The target is a DUF2513 domain-containing protein from Pseudomonas.

Target sequence: MDIEHNAKNLLFLIAQLSADHPKSSAQLHGKPDDVLAGLRQLHLLHLITGTITHGSIKDPLGYQWASAENILLTKRGEAFKPV

Starting nanobody (VHH), numbered sequentially along the chain: EVQLVESGGGLVKPGGSLRLSCAASGFTSSNPIMAWFRQAPGKEREFVSAILSTVITLFADSVKGRFTISRDNAKNSLYLQMNSLRAEDTAVYYCAALLVDSSNWEQDYWGQGTLVTVSS

Folding the sequences together gives this model.
């Protein structure tokens, strides 16, 4: 995923989330691999919380995500939401 | 103590350009998320642009392609180059430093803001 695509993906995911209505990774629009990779990045930056199920594939950042549940924006994450 | 001071705001005609600066001091060796936000009169503060890491930058759709963001670690400064300015870009622009730590305590720092007015 190139830099521009990754940035667009992160903001696209943030726009679909809220601080008070939890969602699962399966409920989010986008290519499944992009959704999971983007959610992992948002989680590392403390922009979301959630319950993560890891897969068996590992990369330099750790295990890839297989799914996530109860995903909510943090207060920090809400600041990035489009108006 | 961490301090952020914005500068470079002013009055500019539509289609013009401005460069905002944010001078940061008091940071240790952390690498925070550095960001620009703006607030127009009577509106909620909105995201403009951020540097999340050395390679990841974000832009709100409304400014993508017109604004660029950069960071000079030697000067501890963050910049926002604003081109092709429009009346809807009129706002107070805030610099923010969002520290990430293991405790997840609020360590978000904000400047005082700098006013940008785009008007003929």
């Amino acid at each position: 995923m190139d830099i521009e695509h990754n940035a667009k993906n992160l903001l696209f995911l943030i726009a679909q989330l809220s601080a008070d209505h939890p969602k699962s990774s399966a409920q989010l629009h986008g290519k499944p691999d992009d959704v999971l990779a983007g959610l992992r990045q948002l989680h590392l930056l403390h922009l979301i919380t959630g319950t993560i199920t890891h897969g068996s594939i590992k990369d330099p950042l750790g295990y890839q995500w297989a799914s996530a549940e109860n995903i909510l924006l943090t207060k920090r994450g809400e600041a990035f939401k489009p108006v | 103590e961490v301090q952020l001071v914005e500068s470079g705001g002013g009055l500019v005609k539509p289609g013009g350009s401005l460069r905002l600066s944010c001078a940061a001091s008091g940071f240790t060796s952390s690498n925070p998320i550095m960001a620009w936000f703006r607030q127009a009169p009577g509106k909620e503060r909105e995201f403009v642009s951020a540097i999340l890491s050395t390679v990841i930058t974000l832009f709100a759709d409304s400014v993508k392609g017109r604004f660029t963001i950069s960071r000079d670690n030697a000067k501890n400064s963050l910049y926002l180059q604003m081109n092709s300015l429009r009346a809807e870009d009129t706002a107070v622009y805030y610099c923010a430093a969002l520290l990430v730590d293991s405790s997840n305590w609020e360590q978000d720092y904000w400047g005082q803001g700098t006013l940008v007015t785009v008007s003929s």

The structures and outcomes below are computed predictions, and none has been checked by experiment.

## Mutant 1: E106A

The starting nanobody is the first template, the design a mutant must beat. Its E106, in the CDR3 loop, has no steady contact with the target. What does E106A do?

Prediction: The mutant ranks lower, so the template stays. It cannot be placed on the target with confidence, and the contacts do not explain why.

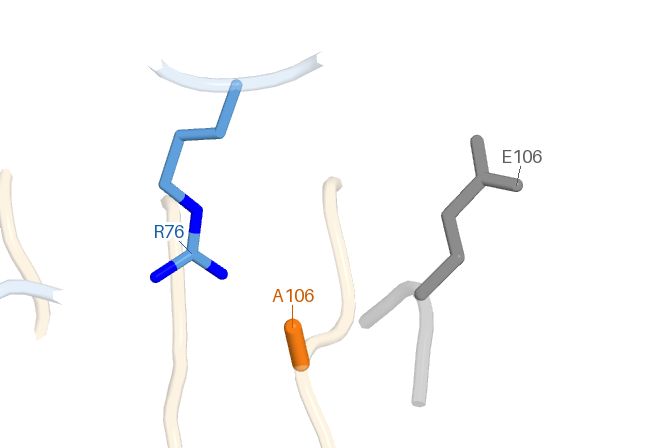
E106A near target R76, with the mutant laid onto the template's pose, the old side chain in gray, the new one in orange and the target in blue. In every panel, a dashed line is a polar contact in that particular model; some don't hold up in repeat predictions, and the text doesn't count them.

## Mutant 2: L98Y+V100T

In CDR3, L98 rests against target R76 and F80, while V100 grazes target L44, L45, H46 and R76. How does L98Y+V100T fare?

Prediction: It ranks about the same and is not kept. Y98 holds the same partners, and T100 brushes target H46 and R76. CDR2 gains packing against target F80 and L10, perhaps offsetting a lost salt bridge between binder D108 and target R76.

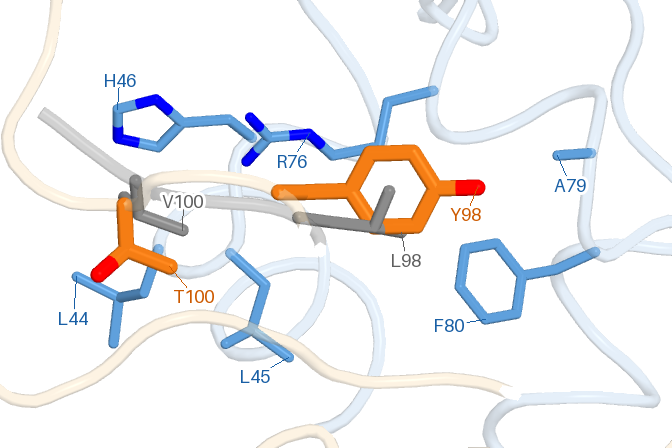
L98Y+V100T with target L44, L45, H46, R76, A79 and F80.

## Mutant 3: W105S

W105 in CDR3 has no lasting partner on the target. Does W105S, which trades a bulky ring for a small polar group, matter?

Prediction: The mutant is expected to be a far stronger binder and becomes the template. S105 has no steady contact either, but binder E106 now packs against target H46 and hydrogen-bonds to it. Removing the tryptophan may let the loop settle better. The predicted gain comes even though binder K64 now lies near the like charge of target K8.

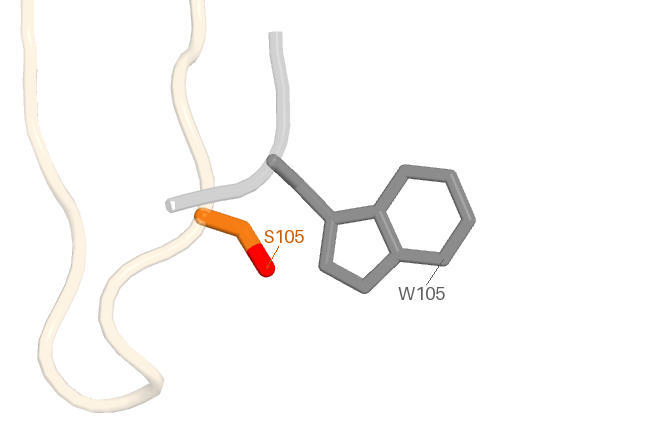
W105S, with the earlier binder laid onto the mutant's pose and no target residue close enough to draw.

## Mutant 4: A50L

A50 in CDR2 only just reaches target F80. What happens when A50L lengthens this nonpolar side chain?

Prediction: A large loss is predicted, and alanine stays. No reliable binding pose emerges. Leucine may be too big for the space beside F80, which other binder residues already occupy.

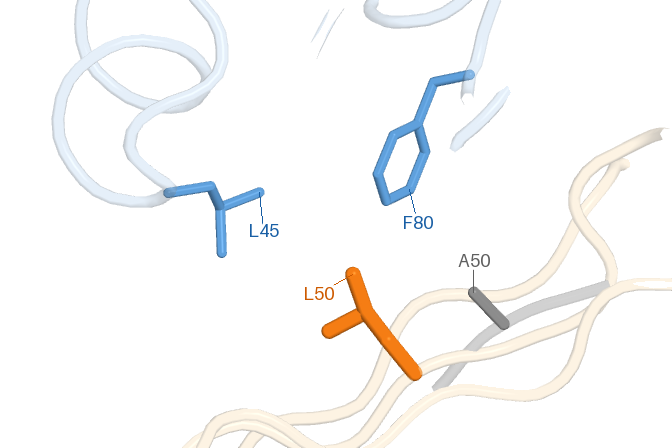
A50L beside target L45 and F80.

## Mutant 5: L98Y+L99F

Binder L98 lies against target R76 and F80, and its CDR3 neighbor L99 makes a backbone hydrogen bond to R76. How does the loop take the aromatic rings of L98Y+L99F?

Prediction: The pair ranks far lower and is dropped. Its position on the target is uncertain. L98Y was tolerated alongside V100T, which casts suspicion on L99F, but the template has since changed and neither substitution is isolated.

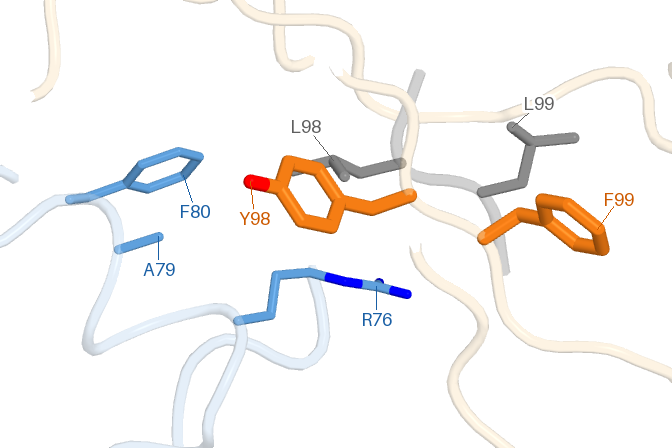
L98Y+L99F with target R76, A79 and F80.

## Mutant 6: L98I

L98I replaces the binder leucine that meets target R76 and F80 with an isomer. Does the interface tell them apart?

Prediction: The substitution is predicted to destabilize the complex greatly, so leucine remains. The mutant has no dependable pose. Isoleucine is similarly hydrophobic but branches closer to the backbone, which suggests that shape matters here.

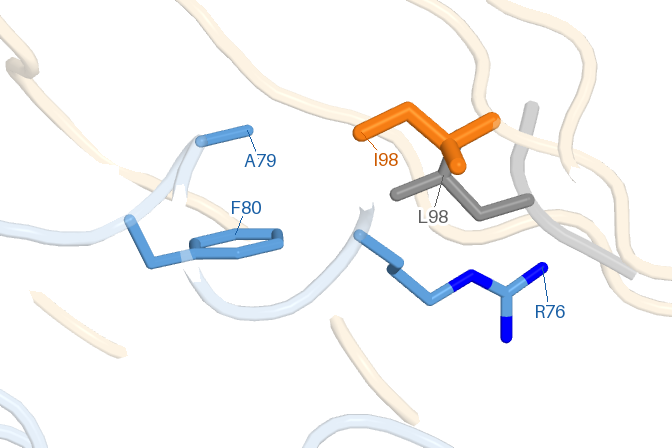
L98I next to target R76, A79 and F80.

## Mutant 7: Q107F

Q107 in CDR3 makes only glancing contact with target R76. What comes of placing a ring there with Q107F?

Prediction: The mutant is expected to be a much weaker binder and is set aside. It cannot be confidently positioned. Aromatic rings can stack on arginine, but this site may suit a polar side chain better; the contacts do not settle the matter.

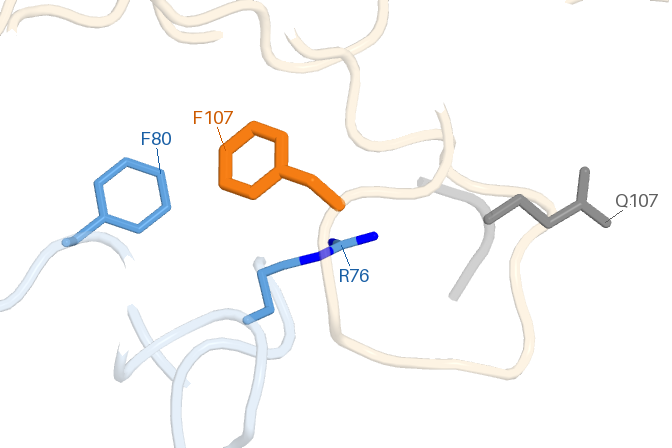
Q107F laid onto the template's pose, near target R76 and F80.

## Mutant 8: V55G+E106A

V55 in CDR2 brushes target I3. Binder E106 hydrogen-bonds to target H46 and leans on both H46 and R76. What follows when V55G+E106A trims both side chains?

Prediction: The pair brings a predicted gain and becomes the template. G55 has no steady contact and A106 only grazes H46 and R76, but binder N104 gains a backbone hydrogen bond to H46, which may seat CDR3 better. E106A alone ranked lower in the starting design, so the difference could lie in V55G or in having serine at 105.

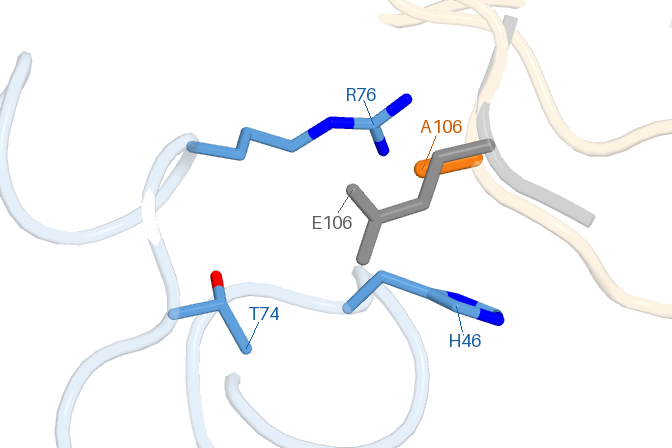
The E106A substitution with target H46, T74 and R76.

## Mutant 9: I56N+L58F

In CDR2, I56 sits against target A7, and L58 against target A7, L11 and F80. How does I56N+L58F do, making one polar and the other larger?

Prediction: It ranks far lower, leaving the template unchanged. No convincing pose is found. Asparagine may suit this nonpolar helix face poorly, or phenylalanine may crowd it, and the two effects cannot be separated.

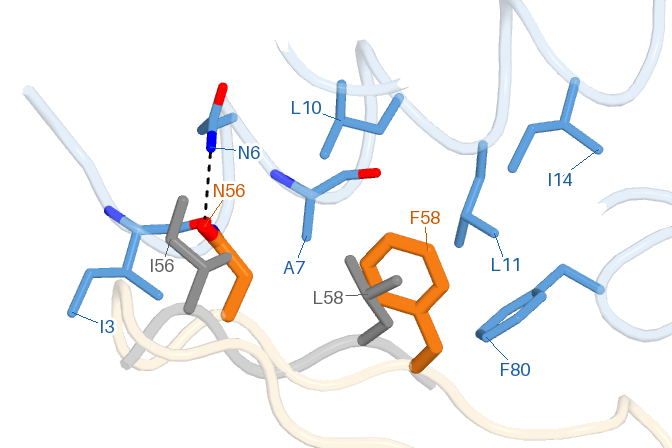
I56N+L58F among target residues including A7, L10, L11 and F80.

## Mutant 10: N104Q

N104 in CDR3 hydrogen-bonds to target H46 through both backbone and side chain. What if N104Q moves the amide one carbon farther out?

Prediction: Little change is expected, and asparagine is retained. Q104 has no steady contact, but binder V100 shifts from target H46 to L45, binder A106 settles against H46, and binder Q107 makes a backbone hydrogen bond to target R76. These adjustments may compensate for the lost bonds.

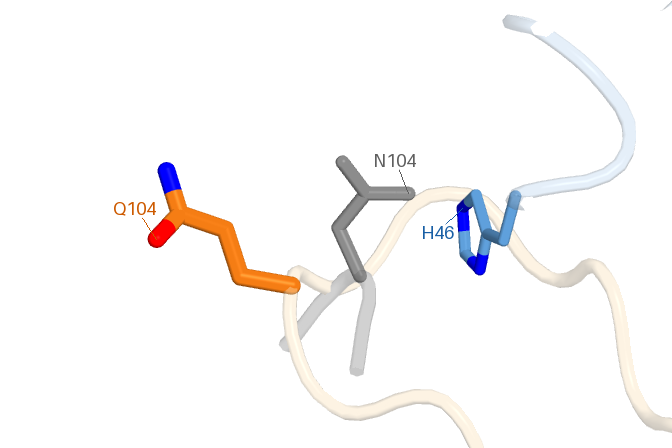
N104Q beside target H46.

## Mutant 11: V100Y

In the template, V100 of CDR3 presses against target H46. What is the effect of a much larger side chain, V100Y?

Prediction: The result is a large predicted loss, so valine stays. Y100 still meets H46, but binder N104 loses its hydrogen bonds to that histidine. The ring probably disturbs the loop without the compensating contacts seen with N104Q.

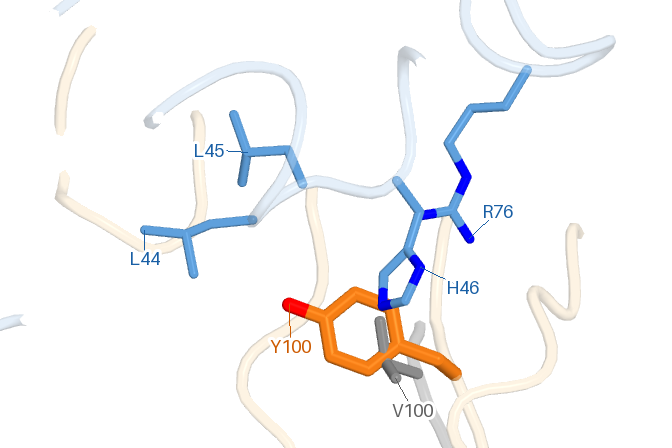
V100Y with target L44, L45, H46 and R76.

## Mutant 12: P32Y

P32 in CDR1 makes no consistent contact with the target. How does P32Y compare?

Prediction: It is predicted to stabilize the complex and is carried forward as the template. Y32 only skims target L45, but its neighbors engage: binder N31 hydrogen-bonds to the backbone of target L44, and binder I33 adds packing against target L47 and F80. Binder L58 meanwhile loses its contact with F80. Replacing the rigid proline may let CDR1 fit the surface more closely.

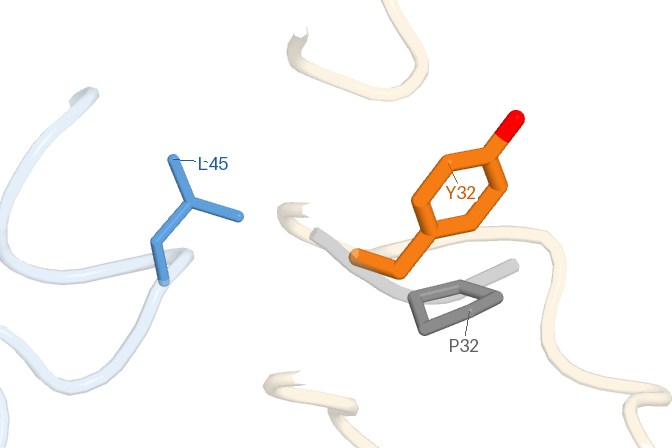
P32Y near target L45.

## Mutant 13: L99D

Binder L99 hydrogen-bonds through its backbone to target R76. What does L99D do by putting a negative charge near that arginine?

Prediction: The mutant ranks far lower and is discarded. Its pose is unreliable. A nearby opposite charge does not guarantee a salt bridge, and the leucine may help hold the loop in the shape its backbone bond needs.

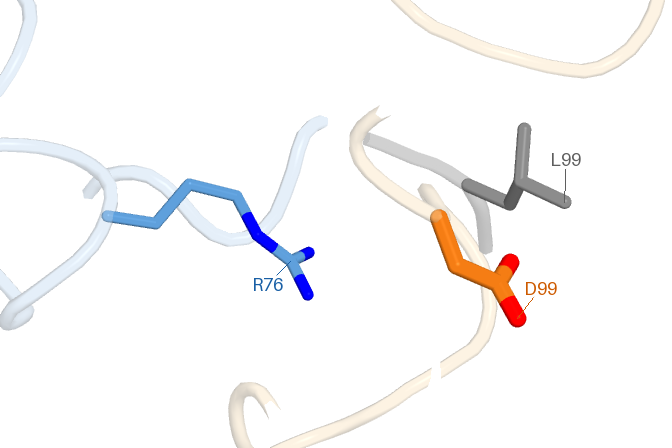
L99D beside target R76.

## Mutant 14: L52D

L52 in CDR2 lies against target L45. How does this contact respond to the shorter, charged side chain of L52D?

Prediction: A much weaker binder is expected, and the template stands. D52 only brushes target Q41, and binder I33 loses its packing against target L47. Aspartate is costly to pull out of water, which probably makes it a poor partner for a leucine.

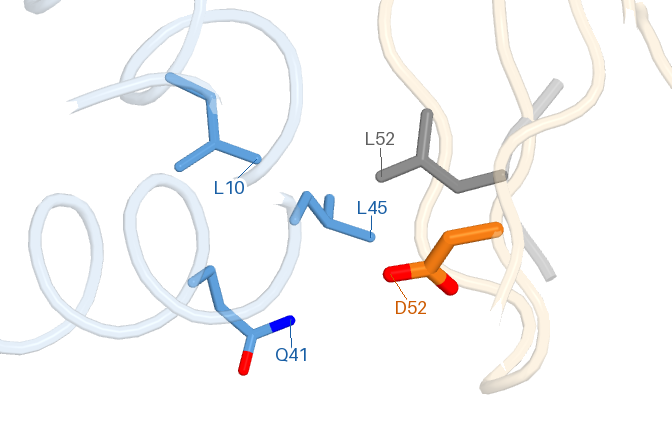
L52D with target L10, Q41 and L45.

## Mutant 15: A106Y

A106 in CDR3 now rests on target H46. What happens when A106Y offers the histidine a ring and a hydroxyl group?

Prediction: This is a predicted loss, and alanine is kept. Y106 hydrogen-bonds to H46 and packs against H46 and R76. However, binder N31 loses its bond to target L44, binder I56 its packing against target N6, and binder N104 its backbone bond to H46. The local contacts seem to come at the expense of the wider fit.

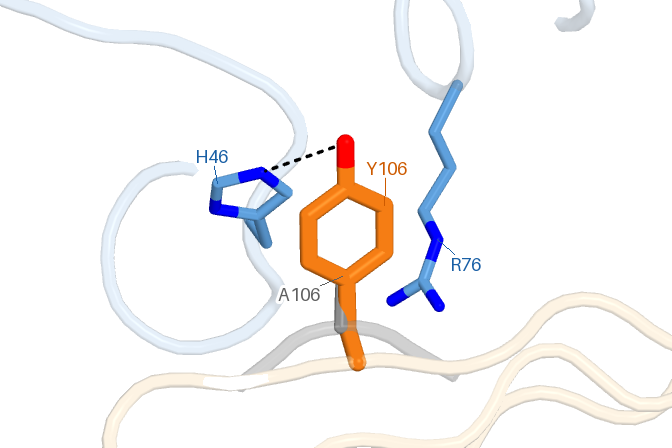
A106Y with target H46 and R76.

## Mutant 16: L98V+N104G

Binder L98 contacts target R76 and F80, and binder N104 hydrogen-bonds to target H46. Where does L98V+N104G rank, with both residues smaller?

Prediction: It ranks far lower and is not adopted. No trustworthy pose results. Valine branches near the backbone like isoleucine and may share its problem at 98, though glycine could also loosen the loop.

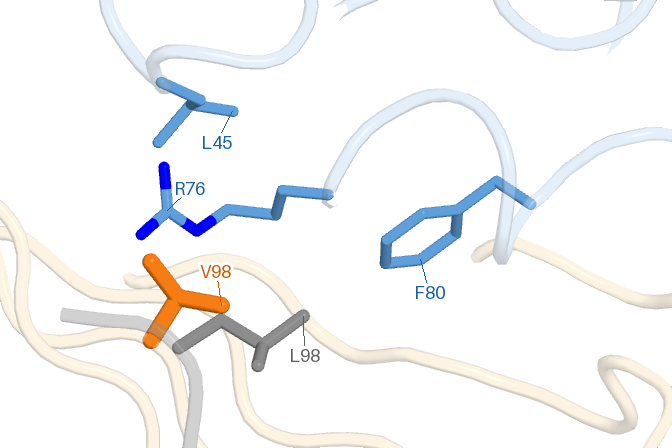
The L98V substitution with target L45, R76 and F80.

## Mutant 17: V100L+N104R

Binder V100 now sits against target L45 and H46, and binder N104 bonds to the same histidine. What does enlarging both with V100L+N104R bring?

Prediction: The pair is predicted to destabilize the complex severely, so the template holds. L100 keeps the same partners, but R104 finds no steady contact and binder N31 loses its bond to target L44. Binder F47 and L58 gain packing against target L11 and F80, respectively, apparently too little to compensate. Neither substitution can be blamed alone.

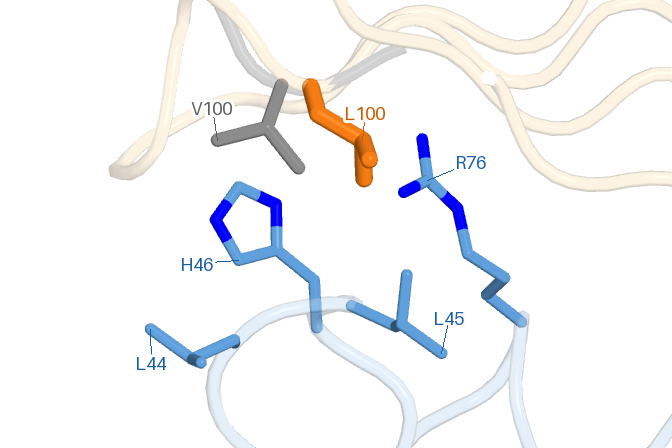
The V100L substitution with target L44, L45, H46 and R76.

## Mutant 18: L98H

L98H puts a polar ring where the binder's leucine meets target R76 and F80. How is it received?

Prediction: A large loss is predicted, and leucine stays. H98 keeps the contact with R76 but no longer packs against F80, suggesting that nonpolar contact with this phenylalanine is an important part of the position's role.

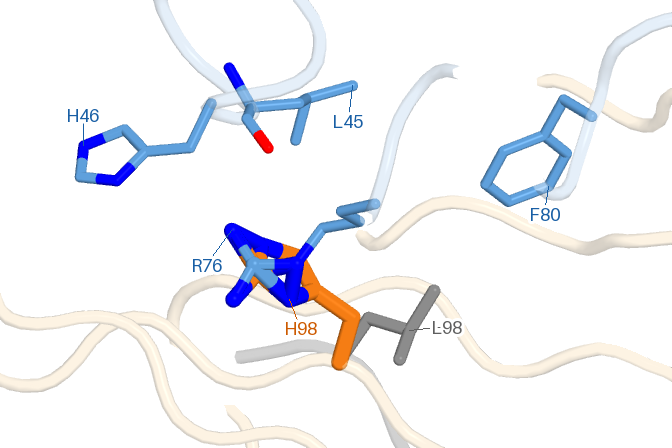
L98H with target L45, H46, R76 and F80.

## Mutant 19: N104H

Binder N104 hydrogen-bonds to target H46, and histidine can also donate and accept such bonds. What does N104H change?

Prediction: The mutant is expected to be a weaker binder and is not kept. H104 makes only light contact with H46. Glutamine also gave up the hydrogen bonds, yet ranked about level, so the cost here may reflect a lack of compensating contacts.

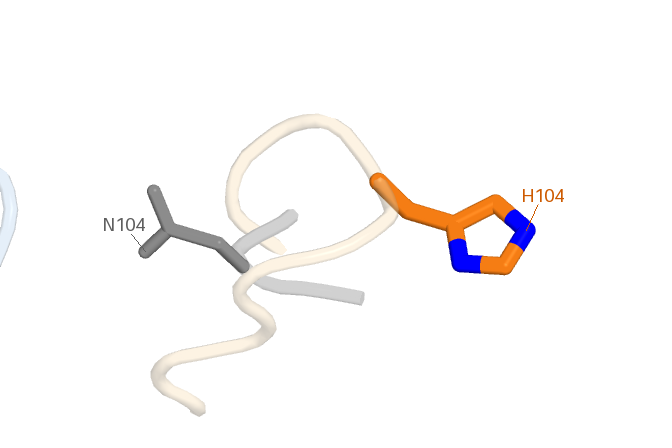
N104H, with the earlier binder laid onto the mutant's pose and no target residue close enough to draw.

## What the target wants

The best design overall is mutant 12, which carries P32Y+V55G+W105S+E106A. It ranks far higher than the start, and its interface is predicted with confidence.

Final sequence: EVQLVESGGGLVKPGGSLRLSCAASGFTSSNYIMAWFRQAPGKEREFVSAILSTGITLFADSVKGRFTISRDNAKNSLYLQMNSLRAEDTAVYYCAALLVDSSNSAQDYWGQGTLVTVSS

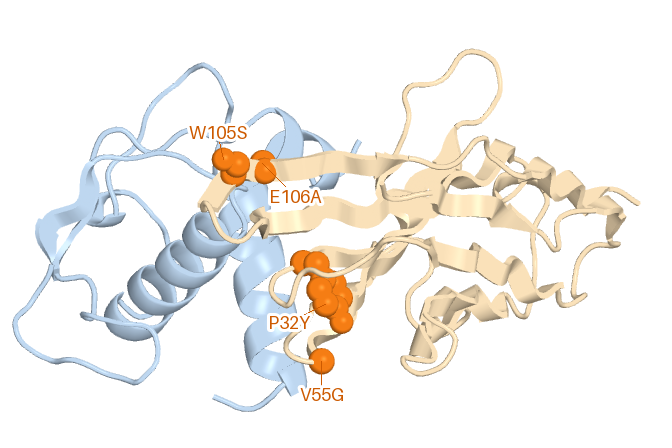
The whole final complex, with the target in pale blue, the binder in pale orange and the side chains that differ from the start as orange spheres.

The predictions favor a binder that covers the target's nonpolar surface with well-fitting hydrophobic side chains. Binder I33, F37, F47 and L98 gather around target F80, binder I33, L52 and V100 cover target L45, and binder I56 and L58 lie along the helix bearing target A7 and L11. Leucine is the preferred residue at 98, where isoleucine and histidine rank far lower and tyrosine is tolerated in only one pairing.

Polar contacts complete the modelled interface. Target R76 takes a salt bridge from binder D108 and a backbone hydrogen bond from binder L99. The backbone of target L44 bonds to binder N31, and target H46 to binder N104, although glutamine at 104 does about as well.

The favored substitutions touch the target little themselves and seem to help their neighbors engage: serine at 105, tyrosine at 32 and, as a pair, glycine at 55 with alanine at 106. The predictions argue against aspartate at binder positions 52 and 99, leucine at 50, and the aromatic rings tried at 100, 104, 106 and 107, even when a ring adds contacts of its own.